# Side-chain replacements in a minibinder against a Rhodobacterales glyoxalase-family protein

The site on this target, a glyoxalase/bleomycin resistance/extradiol dioxygenase family protein from Rhodobacterales, poses a mixed chemical problem. Its strands expose tyrosine, methionine, leucine and histidine, while the adjoining loops set glutamates among nonpolar residues. A binder has to cover the nonpolar surface without depriving the polar groups of water or hydrogen-bond partners.

Target sequence: MAIYLYFDGEARAALEYYARIFQTPIEQLLTYGEMPEPPEQPSLHRRIMHGRISLPGQDIMVADSLEPGVLPDLSGFAIELEFDNLDQARRTHAALARDGEDTSGFGETFWGRGFGTCRDPFGVPWMINCD

Starting binder, 65 residues: LNEVDPDSELYEKILAKALRAEGDPERPLPGVYEVEGEDYLVVPVPKYDEDGRRYYVYHIYLLPQ

Folding the sequences together gives this model.
Amino acid sequence: MAIYLYFDGEARAALEYYARIFQTPIEQLLTYGEMPEPPEQPSLHRRIMHGRISLPGQDIMVADSLEPGVLPDLSGFAIELEFDNLDQARRTHAALARDGEDTSGFGETFWGRGFGTCRDPFGVPWMINCD
Amino acid sequence: LNEVDPDSELYEKILAKALRAEGDPERPLPGVYEVEGEDYLVVPVPKYDEDGRRYYVYHIYLLPQ
């Protein structure tokens, strides 16, 4: 399963943040400046054309728009992650929430040992689940 | 970067898949599409005609596995 997240210049910072949180390497990172025919404006060259990080059961891909000033709406969805280890799930929820917003707390549910939601510092909504 | 020849049948097949999946055709964004067992990055690049009207040229690159 893969999710594509779009930013207005923050894609590199977001991907590097996720690499730290999830302790996994960035798999792909390509800038618009690396195109055979790069955009004419040099300010666009550092923007991310495509970035990828692989989490268990969930690939995260990122890109920046070539048209500054317009962002996709980050409402109406959430990225759901499944964990086998309860302590890891709790720590991951806390880490994503710490620099953003804890939206539900993390605790036991009728279907599982741990569940929580949050919004990270880039505005991306998450759901963390451990059965 | 390995660019797919824009005059090829492969390019047309990949582009058709990307355009069908495109959310906002007025503001297309990069995406990754699997065609014939390979992953391709489709990159819309804005261009402007002599009247200042925006259109897009799509570049397609083979991604390594």

All structures and effects on binding are computed estimates, presumably reasonable but not measured. Each design modifies the incumbent, the best design up to that point. Target residues are labelled as such, and all others belong to the binder.

## Methionine in place of Leu29

Leu29, in a loop, lies against target Tyr6 and Ser65. Methionine here is predicted to make no difference to binding, and leucine stays. The new side chain reaches the same residues, suggesting that a flexible nonpolar group of similar size serves equally well.

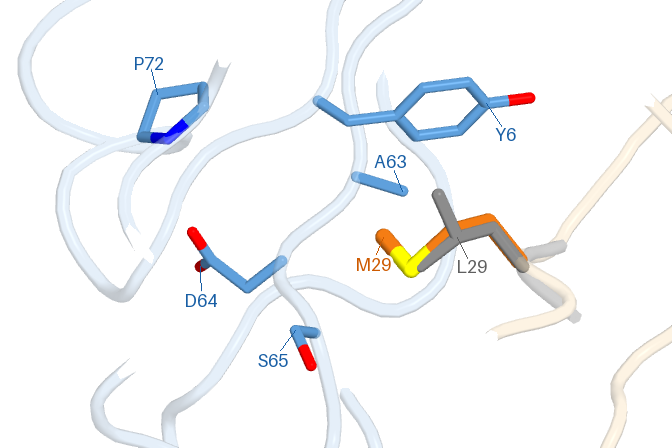
Methionine in place of Leu29 near target Tyr6 and Ser65, with the old side chain gray, the new one orange and target residues blue. These views use one predicted model apiece and draw its polar contacts as dashes; the text counts only contacts that most of the models share.

## Histidine in place of Arg27, methionine in place of Tyr61

Loop residue Arg27 grazes target Val70, while Tyr61, on the third strand, rests on target Met35 and Pro36. The predicted verdict is an improved binder, which becomes the incumbent. His27 hydrogen-bonds to target Glu67 and sits against target Val70, and Met61 adds target Met49 to the tyrosine's partners. Val45 also gains target Met35, and His59 gains target Glu37. Either the hydrogen bond or the fit of a pliable side chain among methionines could be responsible.

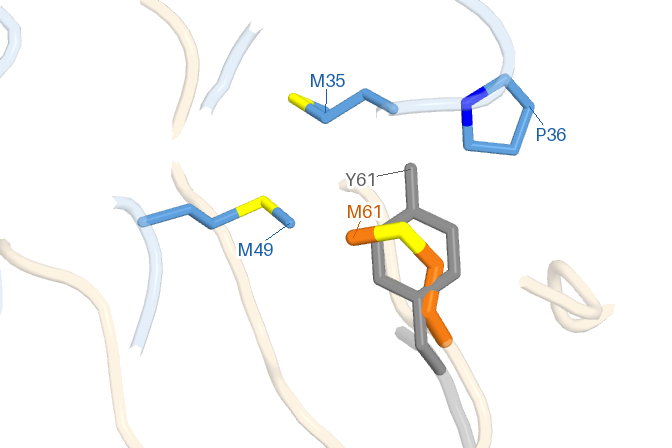
Methionine in place of Tyr61, with target Met35, Pro36 and Met49.

## Leucine in place of Pro46, arginine in place of Lys47

On the second strand, Pro46 contacts target Leu66, and Lys47 has no consistent partner. The complex bearing both replacements is expected to be far looser than with the incumbent, so neither is kept. Leu46 meets target Glu67 instead, and Arg47 only skims target Glu37, Pro38 and Pro39. Despite gains elsewhere, Val45 loses target Leu66 and Tyr56 loses its packing against target Glu67. Proline may hold this stretch in shape, although its role cannot be separated from the arginine's.

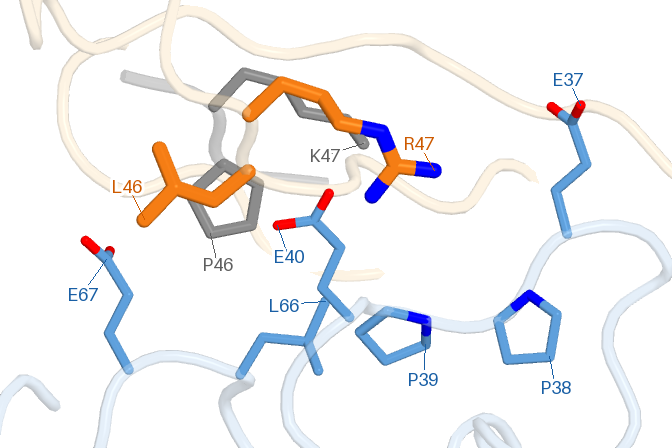
Leucine in place of Pro46 and arginine in place of Lys47, with target Glu37 to Glu40, Leu66 and Glu67.

## Asparagine in place of Gly31

Gly31, on the first strand, makes only glancing contact with target Tyr4 and Tyr6. With asparagine, predicted binding improves over the incumbent, and the replacement is carried forward. Asn31 lies against target Tyr4, plausibly covering aromatic surface that glycine, lacking a side chain, leaves open.

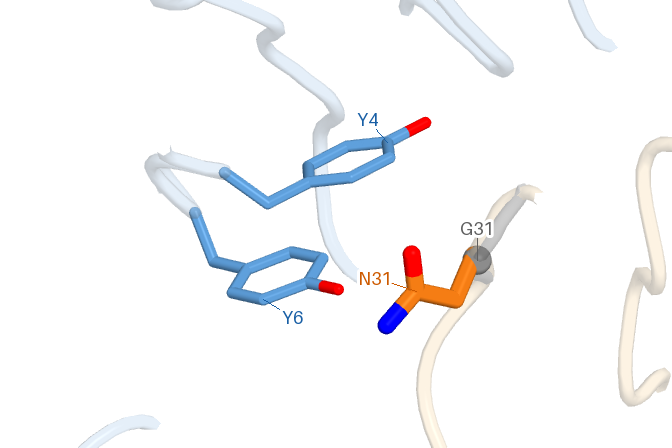
Asparagine in place of Gly31, with target Tyr4 and Tyr6.

## Lysine in place of Pro44

Pro44, on the second strand, just brushes target Leu66. Lysine here is predicted to impair binding and is not adopted. Lys44 is equally peripheral, and Lys47 gains a salt bridge to target Glu37, but Val45 and Tyr56 lose their packing against target Leu66 and Glu67, respectively. Proline's restricted backbone may therefore serve to position other residues.

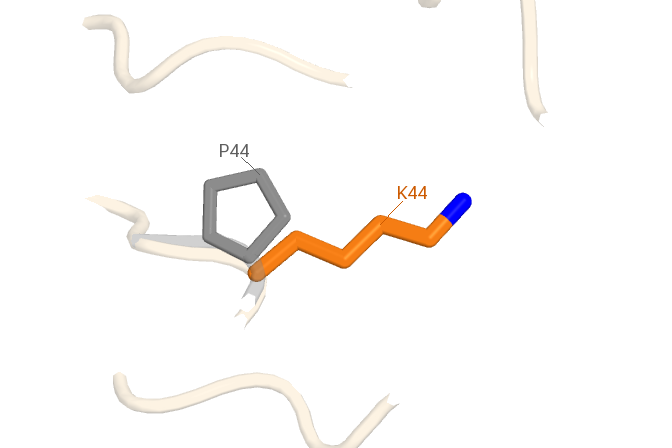
Lysine in place of Pro44, with no target residue near enough to be drawn.

## Tyrosine in place of Leu41, asparagine in place of His59

Leu41, on the second strand, contacts target Met49 and His50, while His59, on the third, contacts target Met35 and Glu37. The computed verdict is a severely impaired binder, and the incumbent stands. The variant cannot be placed reliably on the target, so its contacts are unknown. Tyrosine may crowd the leucine's space, or asparagine may cover too little surface, but neither effect is isolated.

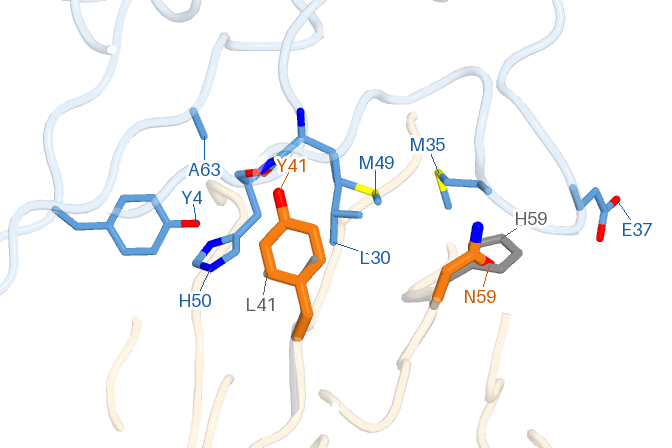
Tyrosine in place of Leu41 and asparagine in place of His59, overlaid on the incumbent's pose near target Met35, Glu37, Met49 and His50.

## Lysine in place of Leu1

The amino-terminal Leu1 rests on target Leu30. The complex formed with lysine here is expected to be looser than with the incumbent, so leucine remains. Lys1 leaves target Leu30 for target Pro36, and the loss of a nonpolar leucine pairing is a plausible cost.

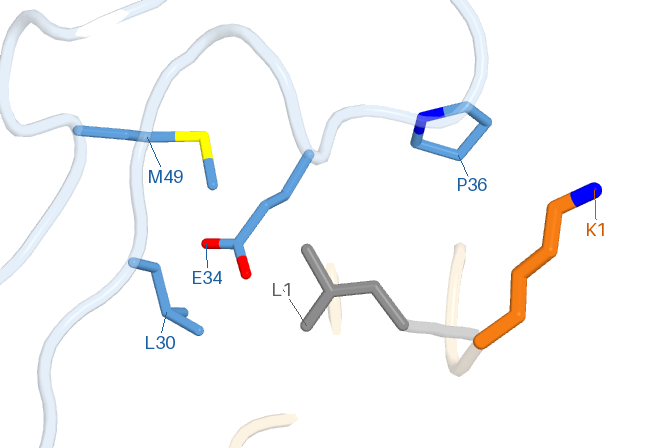
Lysine in place of Leu1, with target Leu30, Glu34, Pro36 and Met49.

## Phenylalanine in place of Leu1, serine in place of Pro30

Leu1 contacts target Leu30, while loop residue Pro30 sits against target Ala63 and hydrogen-bonds through its backbone to target Tyr6. With both replaced, predicted binding deteriorates sharply, and the pair is dropped. Phe1 keeps target Leu30 and adds target Glu34. Ser30 retains the hydrogen bond but leaves target Ala63, while His27 loses its bond to target Glu67 and Leu29 loses target Ser65. This suggests a loop slackened without proline, although phenylalanine may also contribute.

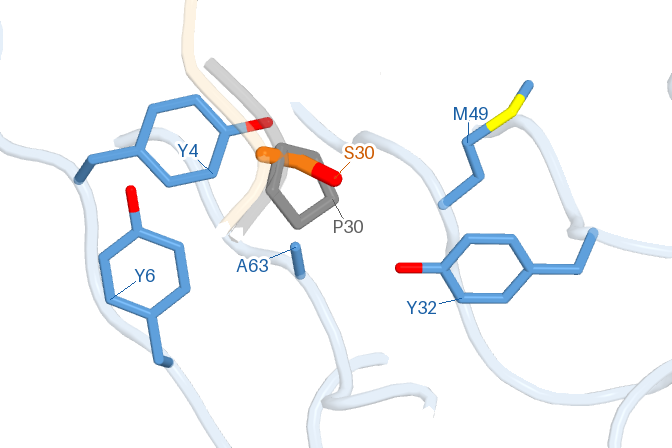
Serine in place of Pro30, with target Tyr6, Tyr32 and Ala63.

## Isoleucine in place of Glu3

Glu3, in the amino-terminal loop, scarcely reaches target Pro36. Isoleucine is predicted to leave binding unchanged and is not retained. Ile3 settles against that proline, and His27 adds packing against target Glu67, but these extra contacts apparently bring little net benefit.

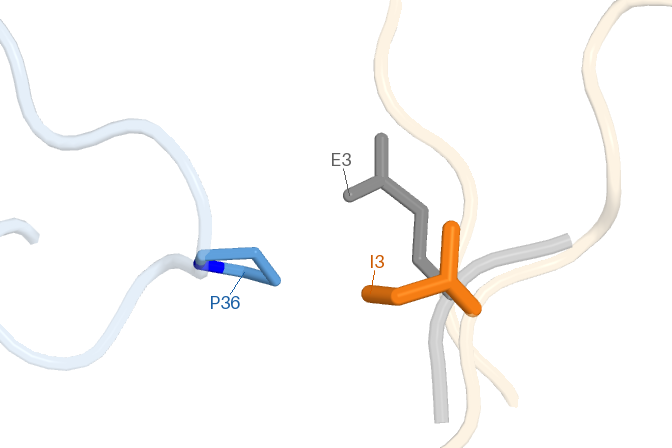
Isoleucine in place of Glu3, with target Pro36.

## Phenylalanine in place of Leu1, serine in place of Leu29

In the incumbent, Leu1 meets target Leu30, and Leu29 spans target Tyr6, Ser65 and Leu71. The predicted verdict is a greatly impaired binder, which is set aside. Phe1 spreads across target Leu30, Glu34 and Met49, whereas Ser29 keeps only target Tyr6. Small, polar serine plausibly leaves its site underfilled. Phenylalanine, however, is common to this large decline and the earlier one with Ser30, so its wider contact need not be favorable.

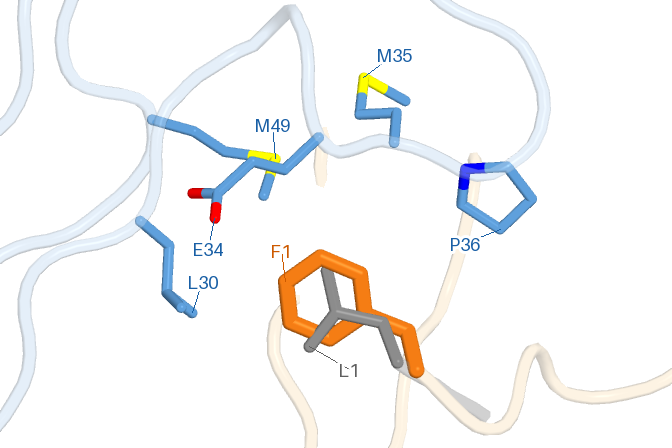
Phenylalanine in place of Leu1, with target Leu30, Glu34 and Met49.

## Tryptophan in place of Asn31

Asn31 lies against target Tyr4. The complex bearing tryptophan is expected to be no different in strength, and asparagine stays. Trp31 covers both target Tyr4 and Tyr6, and Pro46 gains target Glu67, but Val45 loses target Met35 and Met61 loses target Met49. The gains and losses may cancel.

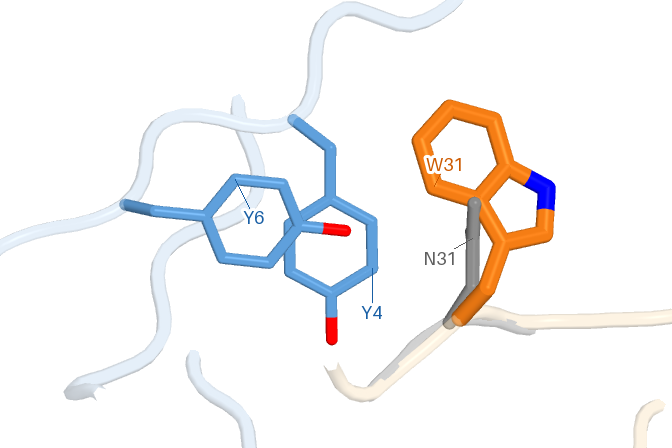
Tryptophan in place of Asn31, with target Tyr4 and Tyr6.

## Phenylalanine in place of Leu63

Leu63, in the carboxy-terminal loop, contacts target His50. With phenylalanine, modelled binding deteriorates, and the incumbent is kept. Phe63 has the same partner, so the contacts do not explain the decline.

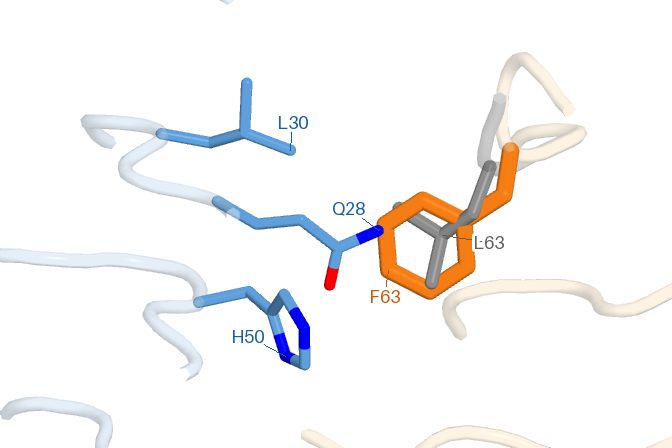
Phenylalanine in place of Leu63, with target Gln28, Leu30 and His50.

## Valine in place of Leu1, asparagine in place of Pro44

Leu1 rests on target Leu30, and Pro44 grazes target Leu66. Together these replacements are predicted to impair binding, and neither is adopted. The shorter Val1 only brushes target Leu30 and Glu34, while Asn44 remains marginal. Reduced reach and lost backbone restraint are both plausible causes, consistent with the single lysine replacements at these positions.

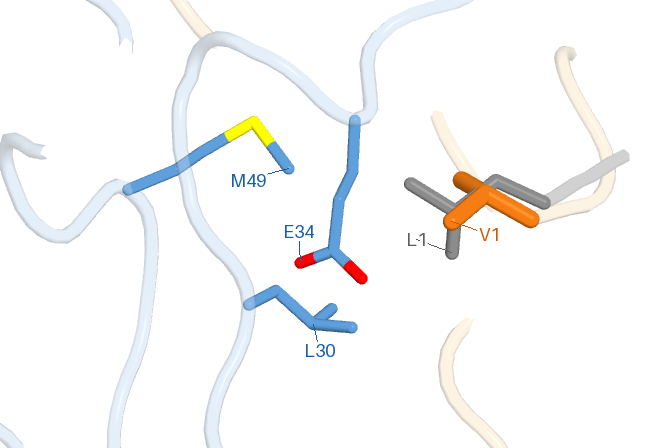
Valine in place of Leu1, with target Leu30, Glu34 and Met49.

## Asparagine in place of His27, proline in place of Leu29

His27 hydrogen-bonds to target Glu67 and contacts target Val70, while Leu29 meets target Tyr6, Ser65 and Leu71. The computed verdict is an impaired binder, leaving the incumbent unchanged. Asn27 hardly reaches either former partner, and Pro29 retains only target Tyr6. Packing against target Glu67 passes from Tyr56 to Arg54. Both new side chains may be too short, though their shares of the loss are unresolved.

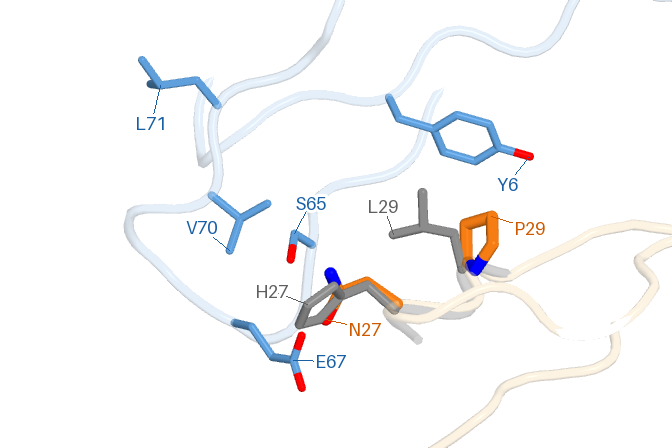
Asparagine in place of His27 and proline in place of Leu29, with target Tyr6, Ser65, Glu67, Val70 and Leu71.

## Leucine in place of Glu3, valine in place of Leu29

Glu3 skims target Pro36, and Leu29 spans target Tyr6, Ser65 and Leu71. The complex bearing this pair is expected to be looser than with the incumbent, which is retained. Leu3 rests on target Pro36, but Val29 keeps only target Tyr6, His27 loses its hydrogen bond, and Val45 leaves target Met35. Since the similar isoleucine at position 3 appears neutral, shortening residue 29 is the likelier cause.

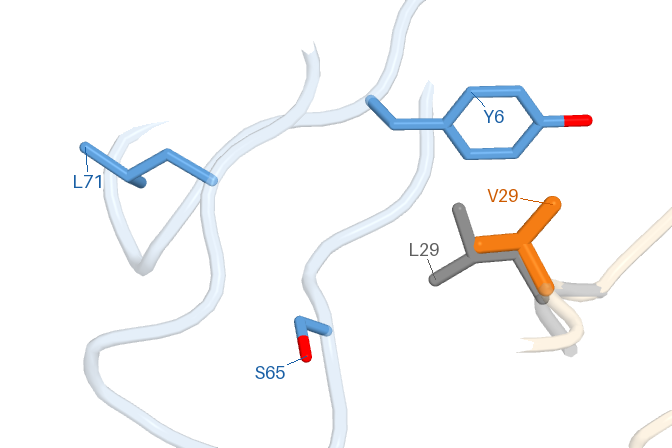
Valine in place of Leu29, with target Tyr6, Ser65 and Leu71.

## Lysine in place of Asn31, leucine in place of Pro64

Asn31 contacts target Tyr4, and Pro64, near the carboxy terminus, grazes target Gln28. Predicted binding holds steady with these replacements, and neither is carried forward. Lys31 still lies on target Tyr4, while Leu64 finds no lasting partner. Val32 gains a backbone hydrogen bond to that tyrosine and packing around target Glu67 increases, but Val45 loses target Met35. Having a side chain at position 31 seems to matter more than its identity.

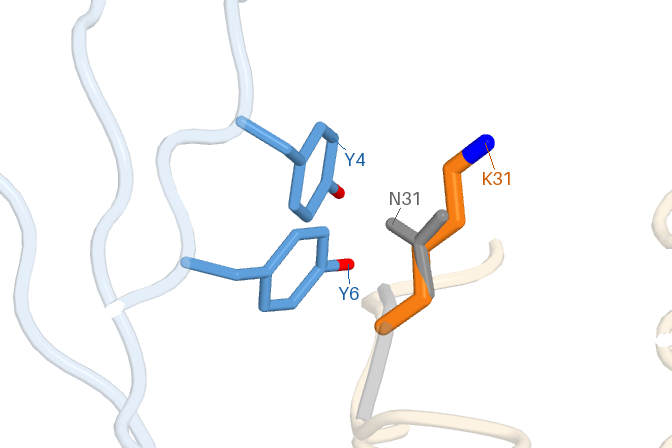
Lysine in place of Asn31, with target Tyr4 and Tyr6.

## Arginine in place of Leu19

Leu19 lies in the binder's helix and has no persistent target contact. Arginine here is predicted to improve binding and is adopted. Arg19 likewise has no steady target partner, although His27 and Pro46 gain packing against target Glu67. Direct contact does not explain the gain, which might arise indirectly through the binder's fold or charge.

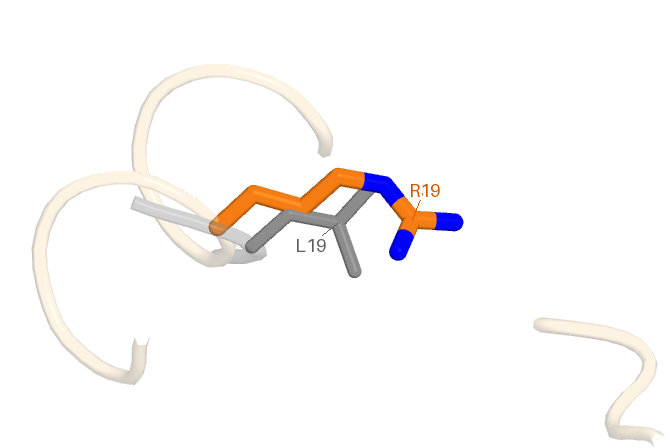
Arginine in place of Leu19, with no target residue near enough to be drawn.

## What this target asks of a binder

The best design overall carries arginine in place of Leu19, histidine in place of Arg27, asparagine in place of Gly31 and methionine in place of Tyr61. It is predicted to bind far better than the starting design, and its interface is modelled with confidence.

Final binder: LNEVDPDSELYEKILAKARRAEGDPEHPLPNVYEVEGEDYLVVPVPKYDEDGRRYYVYHIMLLPQ

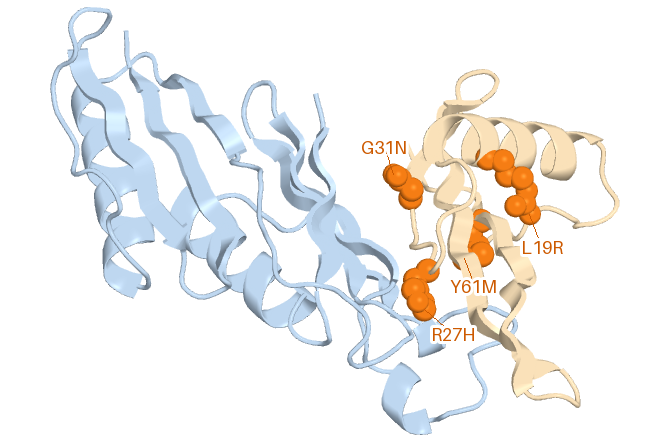
The final complex, with the target pale blue, the binder pale orange and side chains that differ from the start as orange spheres.

The predictions favor a largely nonpolar sheet face. Leu41, Val43, Val45, His59 and Met61 together cover target Tyr32, Met35, Met49 and His50, while Val45 and Pro46 meet target Leu66. Target Glu67 receives polar partners, with hydrogen bonds from His27 and Tyr56 and a salt bridge from Arg54. Near target Tyr4 and Tyr6, the favored arrangement is leucine or methionine at position 29, proline at 30 and a side chain at 31, where asparagine suffices. Away from the interface, arginine is preferred to leucine at 19.

Single replacements argue against lysine at positions 1 and 44 and phenylalanine at 63. Paired replacements argue, less specifically, against shortening residue 29, removing Pro30 or Pro46, putting valine or phenylalanine at position 1, or combining Tyr41 with Asn59. Extra nonpolar contact at positions 3 and 31 brings no expected gain. Overall, the predictions favor keeping the interface prolines and the leucines at 1 and 63, with side chains long enough to reach their partners.